Mutational analysis of a minibinder against a DM2 domain-containing protein

The target was a DM2 domain-containing protein from Pentapetalae.

Target sequence: MLQTRAEQSSQAKKSKLEDVSQNQSSDPSLLPVIISDALAKFFGTGAREMLQSEALGRVWEYIKINQLEDPLSSMVIHCDAKLQELLGCESISALGIQEMLVRHHLLKQ

Starting binder sequence: SLRERAARFNMQVFYSMQAMYALDKGDREAYEQFMRKIRELAREMSERDVRHAYRVALRNFRRLMAQ

The two are predicted to dock like this:
Amino acid sequence: MLQTRAEQSSQAKKSKLEDVSQNQSSDPSLLPVIISDALAKFFGTGAREMLQSEALGRVWEYIKINQLEDPLSSMVIHCDAKLQELLGCESISALGIQEMLVRHHLLKQ
Amino acid sequence: SLRERAARFNMQVFYSMQAMYALDKGDREAYEQFMRKIRELAREMSERDVRHAYRVALRNFRRLMAQ
Repeated sequence: MLQTRAEQSSQAKKSKLEDVSQNQSSDPSLLPVIISDALAKFFGTGAREMLQSEALGRVWEYIKINQLEDPLSSMVIHCDAKLQELLGCESISALGIQEMLVRHHLLKQ
Repeated sequence: SLRERAARFNMQVFYSMQAMYALDKGDREAYEQFMRKIRELAREMSERDVRHAYRVALRNFRRLMAQ
């Protein structure tokens, strides 16, 4: 009996999307956007393409890690210096962040 | 079009993440606000895309919580 079933690609799921073929050619989750220079600088990356959901997730990760939410309302974000450089404002709503990123930093390919 | 479908999909991922985040913080008002947006947008999406958006949002949220 071969004891290799646990090492069959099932553990490699974390590497990223496994399927290099276009079996999902119309799948919206795989449609990348071009990130702005400012957003690439904010992430500290040379990459210019990213899934929009990944870009938004990384911005929200930053906000949570740095505790930028208003203590009385998670709908209100108080920007630190780094986020102000990206967004151009001192405070903004959660919906406003989404709008600013999509409008100015997640560019159509 | 794929562009319009992708825009709705990505907005659903965003709303779902915000609802999960609000729930985690116990912010019921924000949670209810985002849940309304999720339901409204879902009416314009296929069931497949709604499920995919939820799974993507959950993956991103779990990555956040692992910090």

All structures and outcomes described here were predicted by computation, and none was measured in an experiment.

1. D27S, in a loop of the binder, was predicted to be damaging. Neither the starting design nor this variant had a reliable placement on the target, so no contact could explain the difference. The starting design remained the reference.

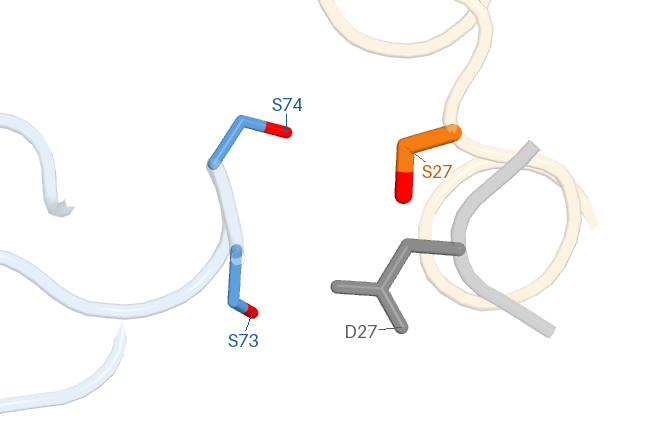
D27S beside target Ser73 and Ser74, with the old side chain gray, the new one orange and target residues blue. Dashes in these pictures mark polar contacts in a single prediction; the text counts only contacts that most of the models share.

2. Y21L, in the binder's first helix, lowered computed binding. Exchanging the aromatic ring for a smaller aliphatic group left the complex poorly defined, with no contacts to interpret.

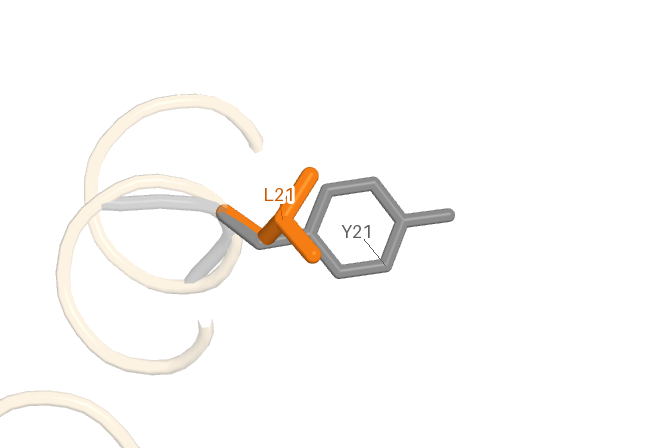
Y21L, with no target residue near enough to be drawn.

3. With R5H, also in the first helix, computed binding went down. Histidine is shorter than arginine and mostly uncharged, but without a dependable pose the loss could not be traced to either property.

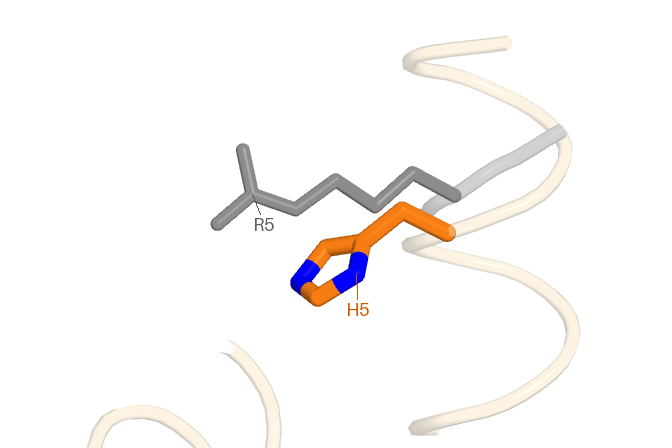
R5H, with no target residue within drawing distance.

4. N60R, in the third helix, was predicted to be highly advantageous. A well-defined complex emerged, in which binder Arg60 hydrogen-bonded to both the backbone and the side chain of target Ser53. Arginine's reach and multiple donor groups probably allowed an anchoring that asparagine could not supply. This variant became the reference.

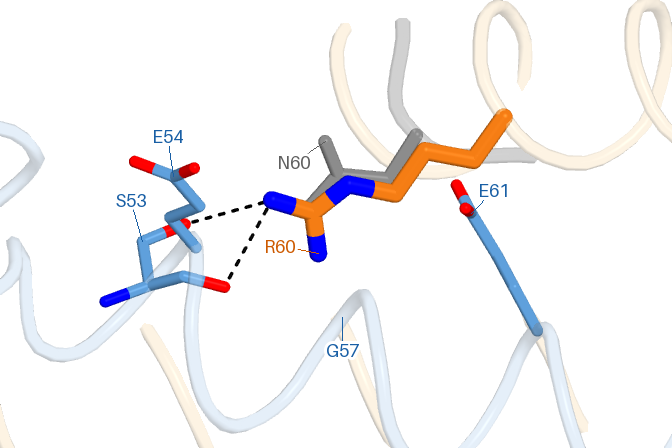
N60R with target Ser53, Glu54, Gly57 and Glu61.

5. Y21F sent computed binding down sharply. Binder Tyr21 had rested against target Lys64 and Glu69, whereas the phenylalanine variant had no reliable pose. Only a hydroxyl had been removed, suggesting that these charged neighbors favored a ring with a polar tip.

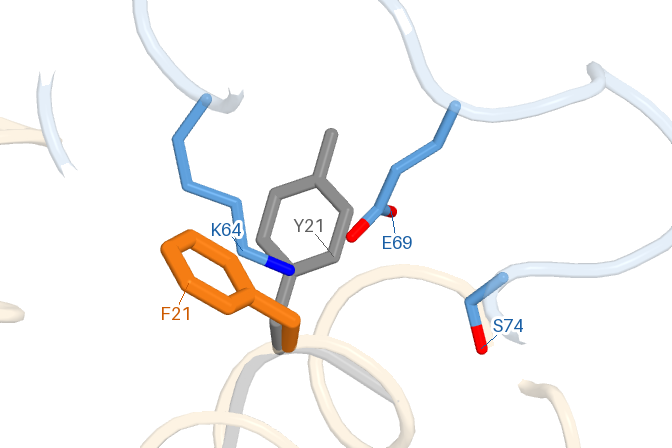
Y21F with target Lys64, Glu69 and Ser74.

6. R60Q was predicted to be severely damaging. The hydrogen bonds to target Ser53 disappeared, binder Gln60 found no stable partner, and the binder adopted a different pose. Like the original asparagine, this neutral amide apparently lacked the length or charge to replace arginine.

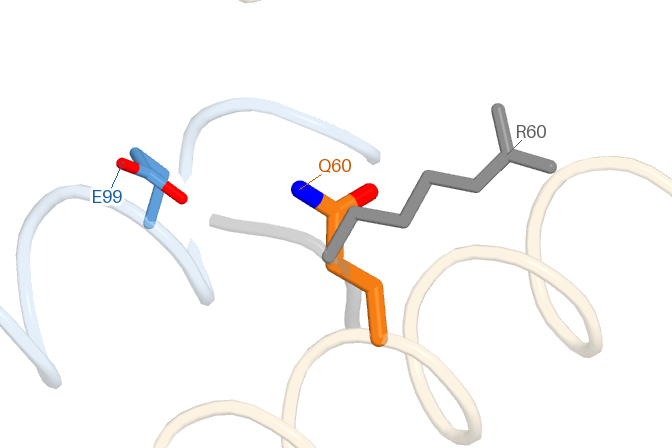
R60Q with target Glu99.

7. Computed binding fell steeply with Q18R, in the first helix. Binder Gln18 had hydrogen-bonded to target Lys64; arginine lay against target Trp60 instead. The pose shifted, and among other changes binder Phe14 left target Ala94 and Leu95. A positive charge near Lys64 may have been unfavorable.

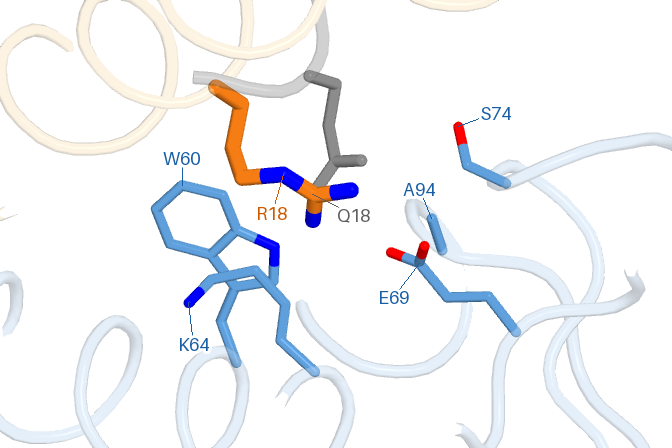
Q18R with target Trp60, Lys64, Glu69, Ser74 and Ala94.

8. A30E, in the second helix, was predicted to be very damaging. Binder Ala30 had sat against target Met75, and with glutamate the complex was no longer well defined. A larger, charged group probably fitted poorly at this close, nonpolar contact.

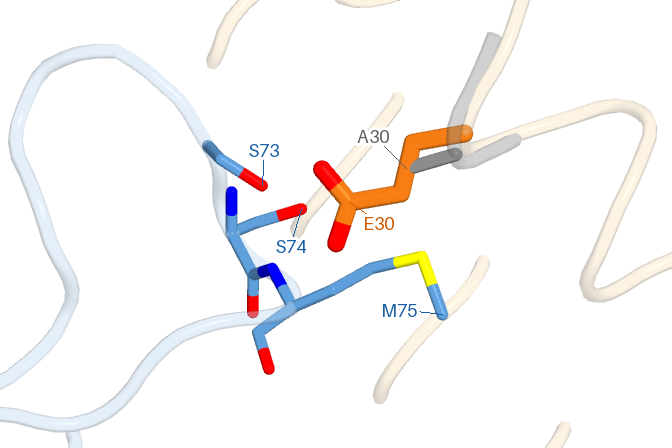
A30E with target Ser73, Ser74 and Met75.

9. R5T caused a large drop in computed binding. In the reference, binder Arg5 hydrogen-bonded to the backbone of target Ser26 and lay along target Pro28. Threonine, presumably too short to do the same, gave no dependable pose.

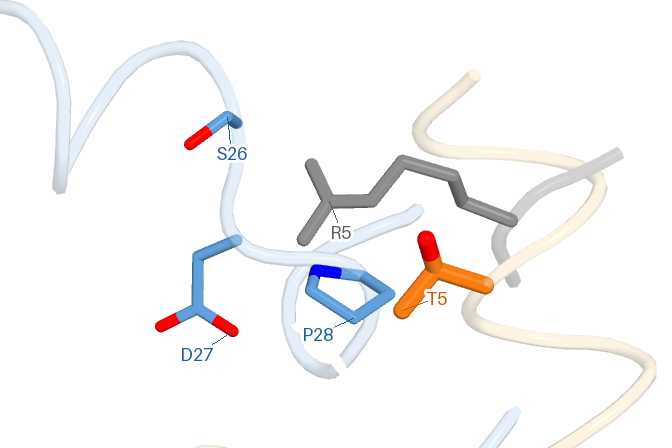
R5T with target Ser26, Asp27 and Pro28.

10. R5V was likewise predicted to be severely damaging. Valine cannot donate a side-chain hydrogen bond to target Ser26, and the binder again lost its defined placement. All three replacements of Arg5 were consistent with a need for a long donor, although valine and threonine also favor helices less than arginine does.

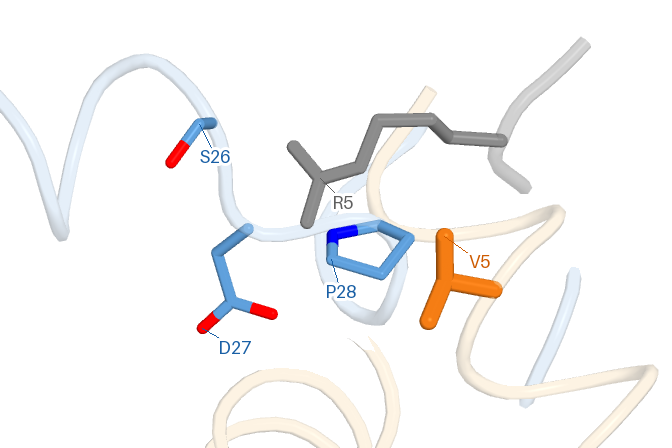
R5V with target Ser26, Asp27 and Pro28.

11. With R3M, near the start of the first helix, computed binding went down markedly. Binder Arg3 had touched target Lys108 despite their like charges. Methionine should have relieved any repulsion, yet no reliable pose remained, a result the contacts did not explain.

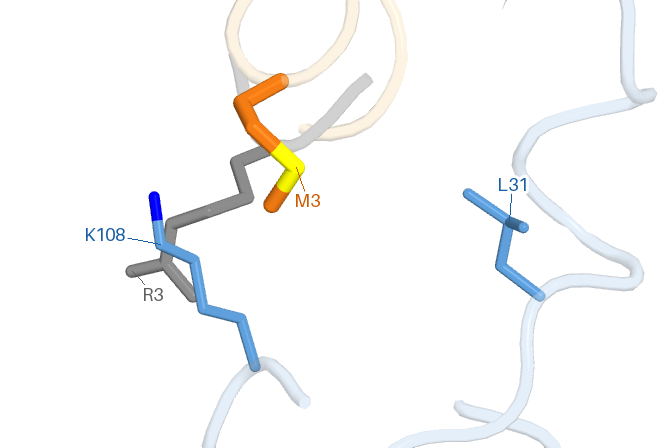
R3M with target Leu31 and Lys108.

12. N10H, in the first helix, was predicted to be advantageous. Binder Asn10 had only packed against target Ser53 and Leu56. Histidine hydrogen-bonded to Ser53 and to the backbones of target Pro28 and Ser29, while contacting Ser29, Leu51, Gln52 and Ser53. Its polar ring seemed well suited to bridging these two stretches of the target. The pose shifted, bringing binder Val13 onto Ser53 and drawing binder Phe14 away from target Ala94 and Leu95. The mutation joined N60R in the reference.

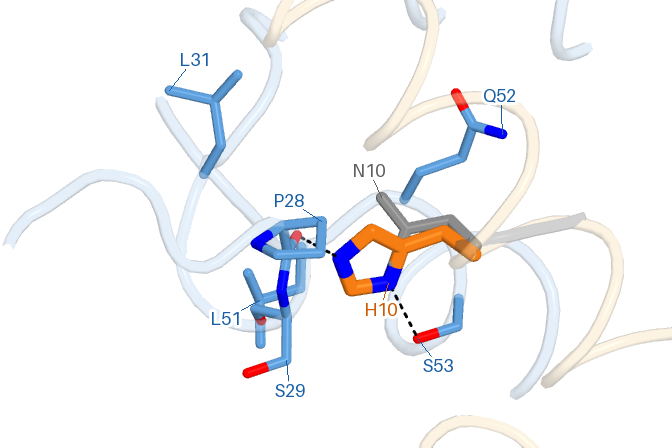
N10H with target Pro28, Ser29, Leu31, Leu51, Gln52 and Ser53.

13. Q18M raised computed binding. In the current reference, binder Gln18 lay against target Trp60, and methionine kept that contact. A flexible, nonpolar side chain probably matched the indole ring better than glutamine or arginine had. As the pose adjusted, binder Tyr21 also reached Trp60 and hydrogen-bonded to target Glu69, while binder Tyr15 lost its hold on target Gln98. Met18 was carried forward into the new reference.

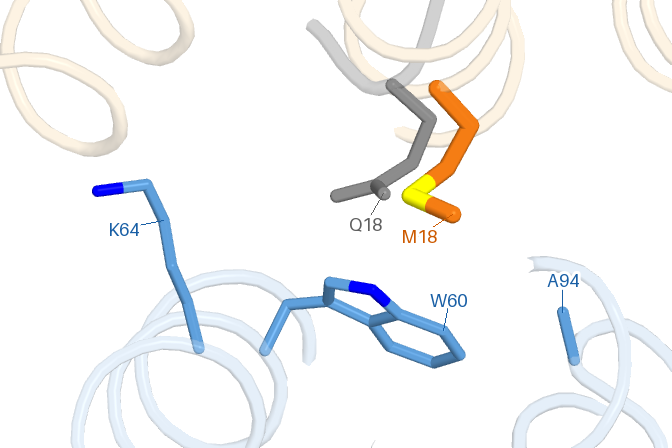
Q18M with target Trp60, Lys64 and Ala94.

14. A30K was predicted to be highly damaging. With lysine replacing the alanine beside target Met75, the binder had no reliable placement. Since both charges had now fared badly here, bulk or charge in general was a likelier cause than the sign of the charge.

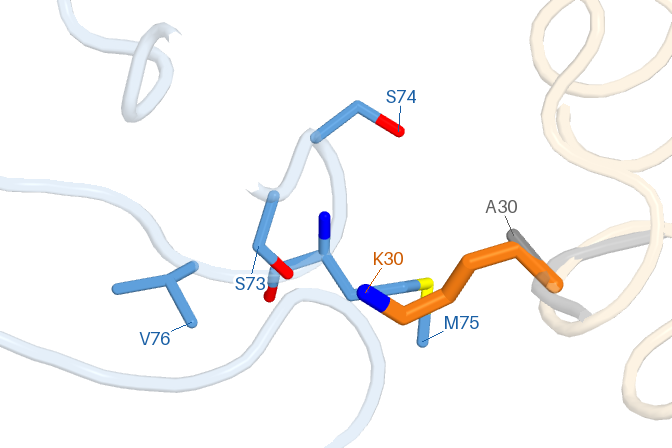
A30K with target Ser73, Ser74, Met75 and Val76.

15. R48Y, in the third helix, was predicted to be tolerated. Binder Arg48 had merely grazed target Asn23, and tyrosine made no lasting contact, so the position appeared peripheral. The reference was unchanged.

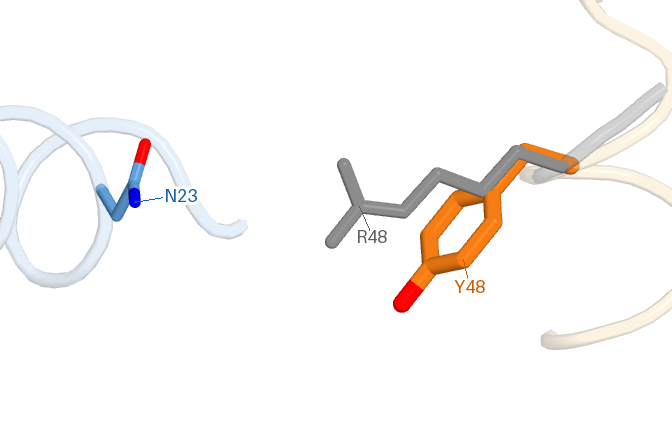
R48Y with target Asn23.

16. Computed binding went down with L64Q, near the end of the third helix. Binder Leu64 had nestled against target Trp60, Glu61 and Lys64, whereas glutamine only brushed Glu61. Binder Tyr21 also lost its contacts with Trp60 and target Glu69. New hydrogen bonds elsewhere evidently did not compensate, suggesting that leucine supported a shared hydrophobic cluster.

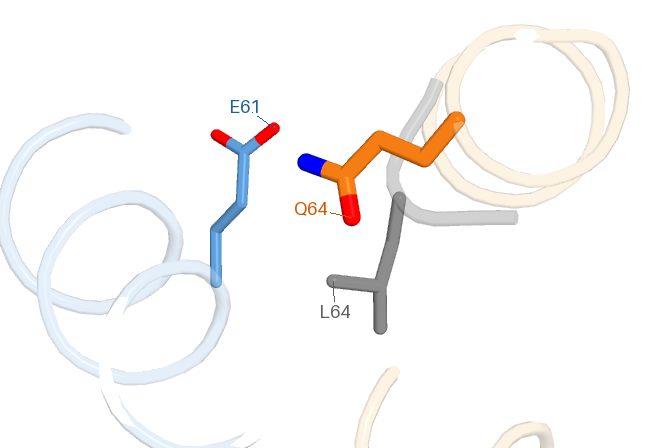
L64Q with target Glu61.

17. F9L, in the first helix, was predicted to be strongly damaging. Binder Phe9 had covered target Pro28 and Ser29, but leucine reached only Ser29. Other contacts rearranged, and binder Arg5 lost its hydrogen bond to the target Ser26 backbone. Aromatic rings stack well on proline, and that pairing may have steadied this end of the helix.

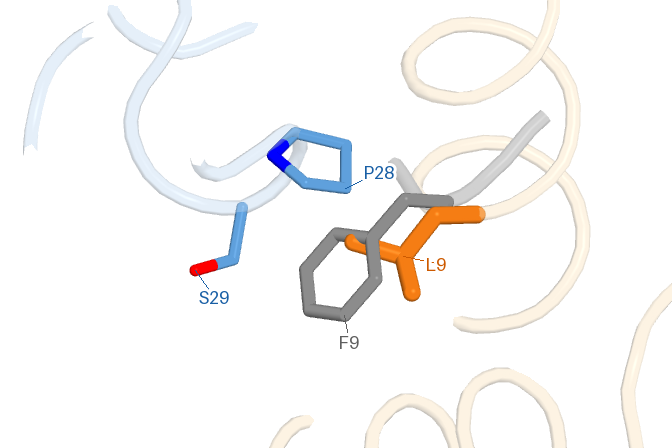
F9L with target Pro28 and Ser29.

18. L2Y left computed binding essentially unchanged. Binder Leu2 had contacted target Ser26, Pro28 and Leu31. Tyrosine traded Pro28 for target Asp27 and hydrogen-bonded to the backbones of target Ser25 and Asp27. The gains and losses appeared to balance, and the reference kept leucine.

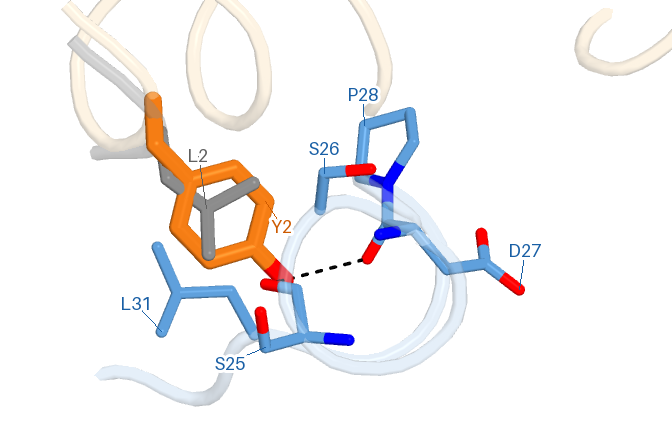
L2Y with target Ser25, Ser26, Asp27, Pro28 and Leu31.

19. A30G was predicted to be tolerated. The alanine's contact with target Met75 gave way to a hydrogen bond between the glycine backbone and target Ser74. Set beside glutamate and lysine, this suggested that the position mainly needed to stay small. The mutation was not retained.

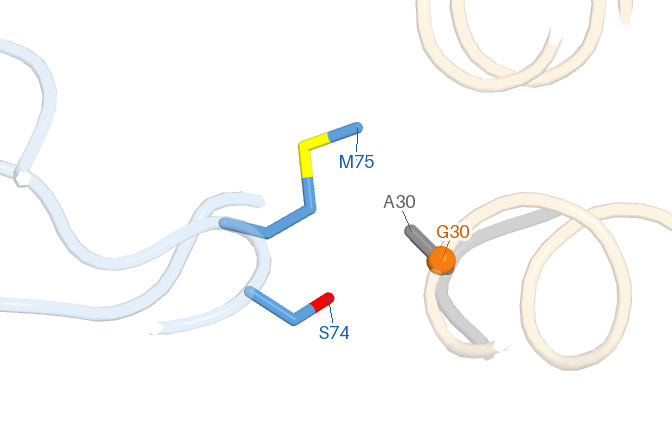
A30G with target Ser74 and Met75.

The best design overall was the reference from variant 13, carrying N60R, N10H and Q18M. It had a well-defined modelled interface, and its computed binding was far above that of the start.

Final binder sequence: SLRERAARFHMQVFYSMMAMYALDKGDREAYEQFMRKIRELAREMSERDVRHAYRVALRRFRRLMAQ

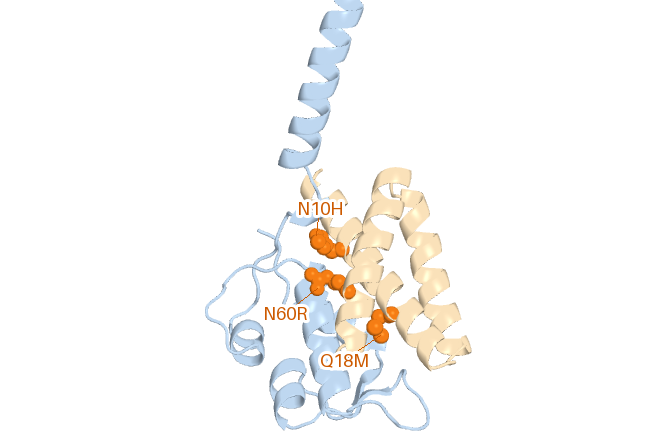
The final complex, with the target pale blue, the binder pale orange and the mutated side chains as orange spheres.

For this target, the predictions favored a first helix spanning two main patches. At the patch running from target Ser26 to Ser29 and across to Ser53, they favored a long hydrogen-bond donor at binder position 5 (arginine), an aromatic ring over target Pro28 at position 9 (phenylalanine), and a polar ring at position 10 (histidine). Around target Trp60, they favored nonpolar side chains at binder positions 18 (methionine) and 64 (leucine), with tyrosine at 21 offering a hydroxyl to target Glu69. Binder Phe14 also lay on Trp60, and Phe34 on target Met75 and Leu95, but neither was varied.

Beside target Met75, binder position 30 was best kept as alanine or glycine. Arginine was preferred at binder positions 60 and 3, although neither held a steady target contact in the final model. Positions 2 and 48 each accepted tyrosine without gain. The predictions argued against shortening binder Arg5 or Arg60, removing the Phe9 ring or the Tyr21 hydroxyl, placing arginine at 18 or glutamine at 64, and putting a large charged residue at 30.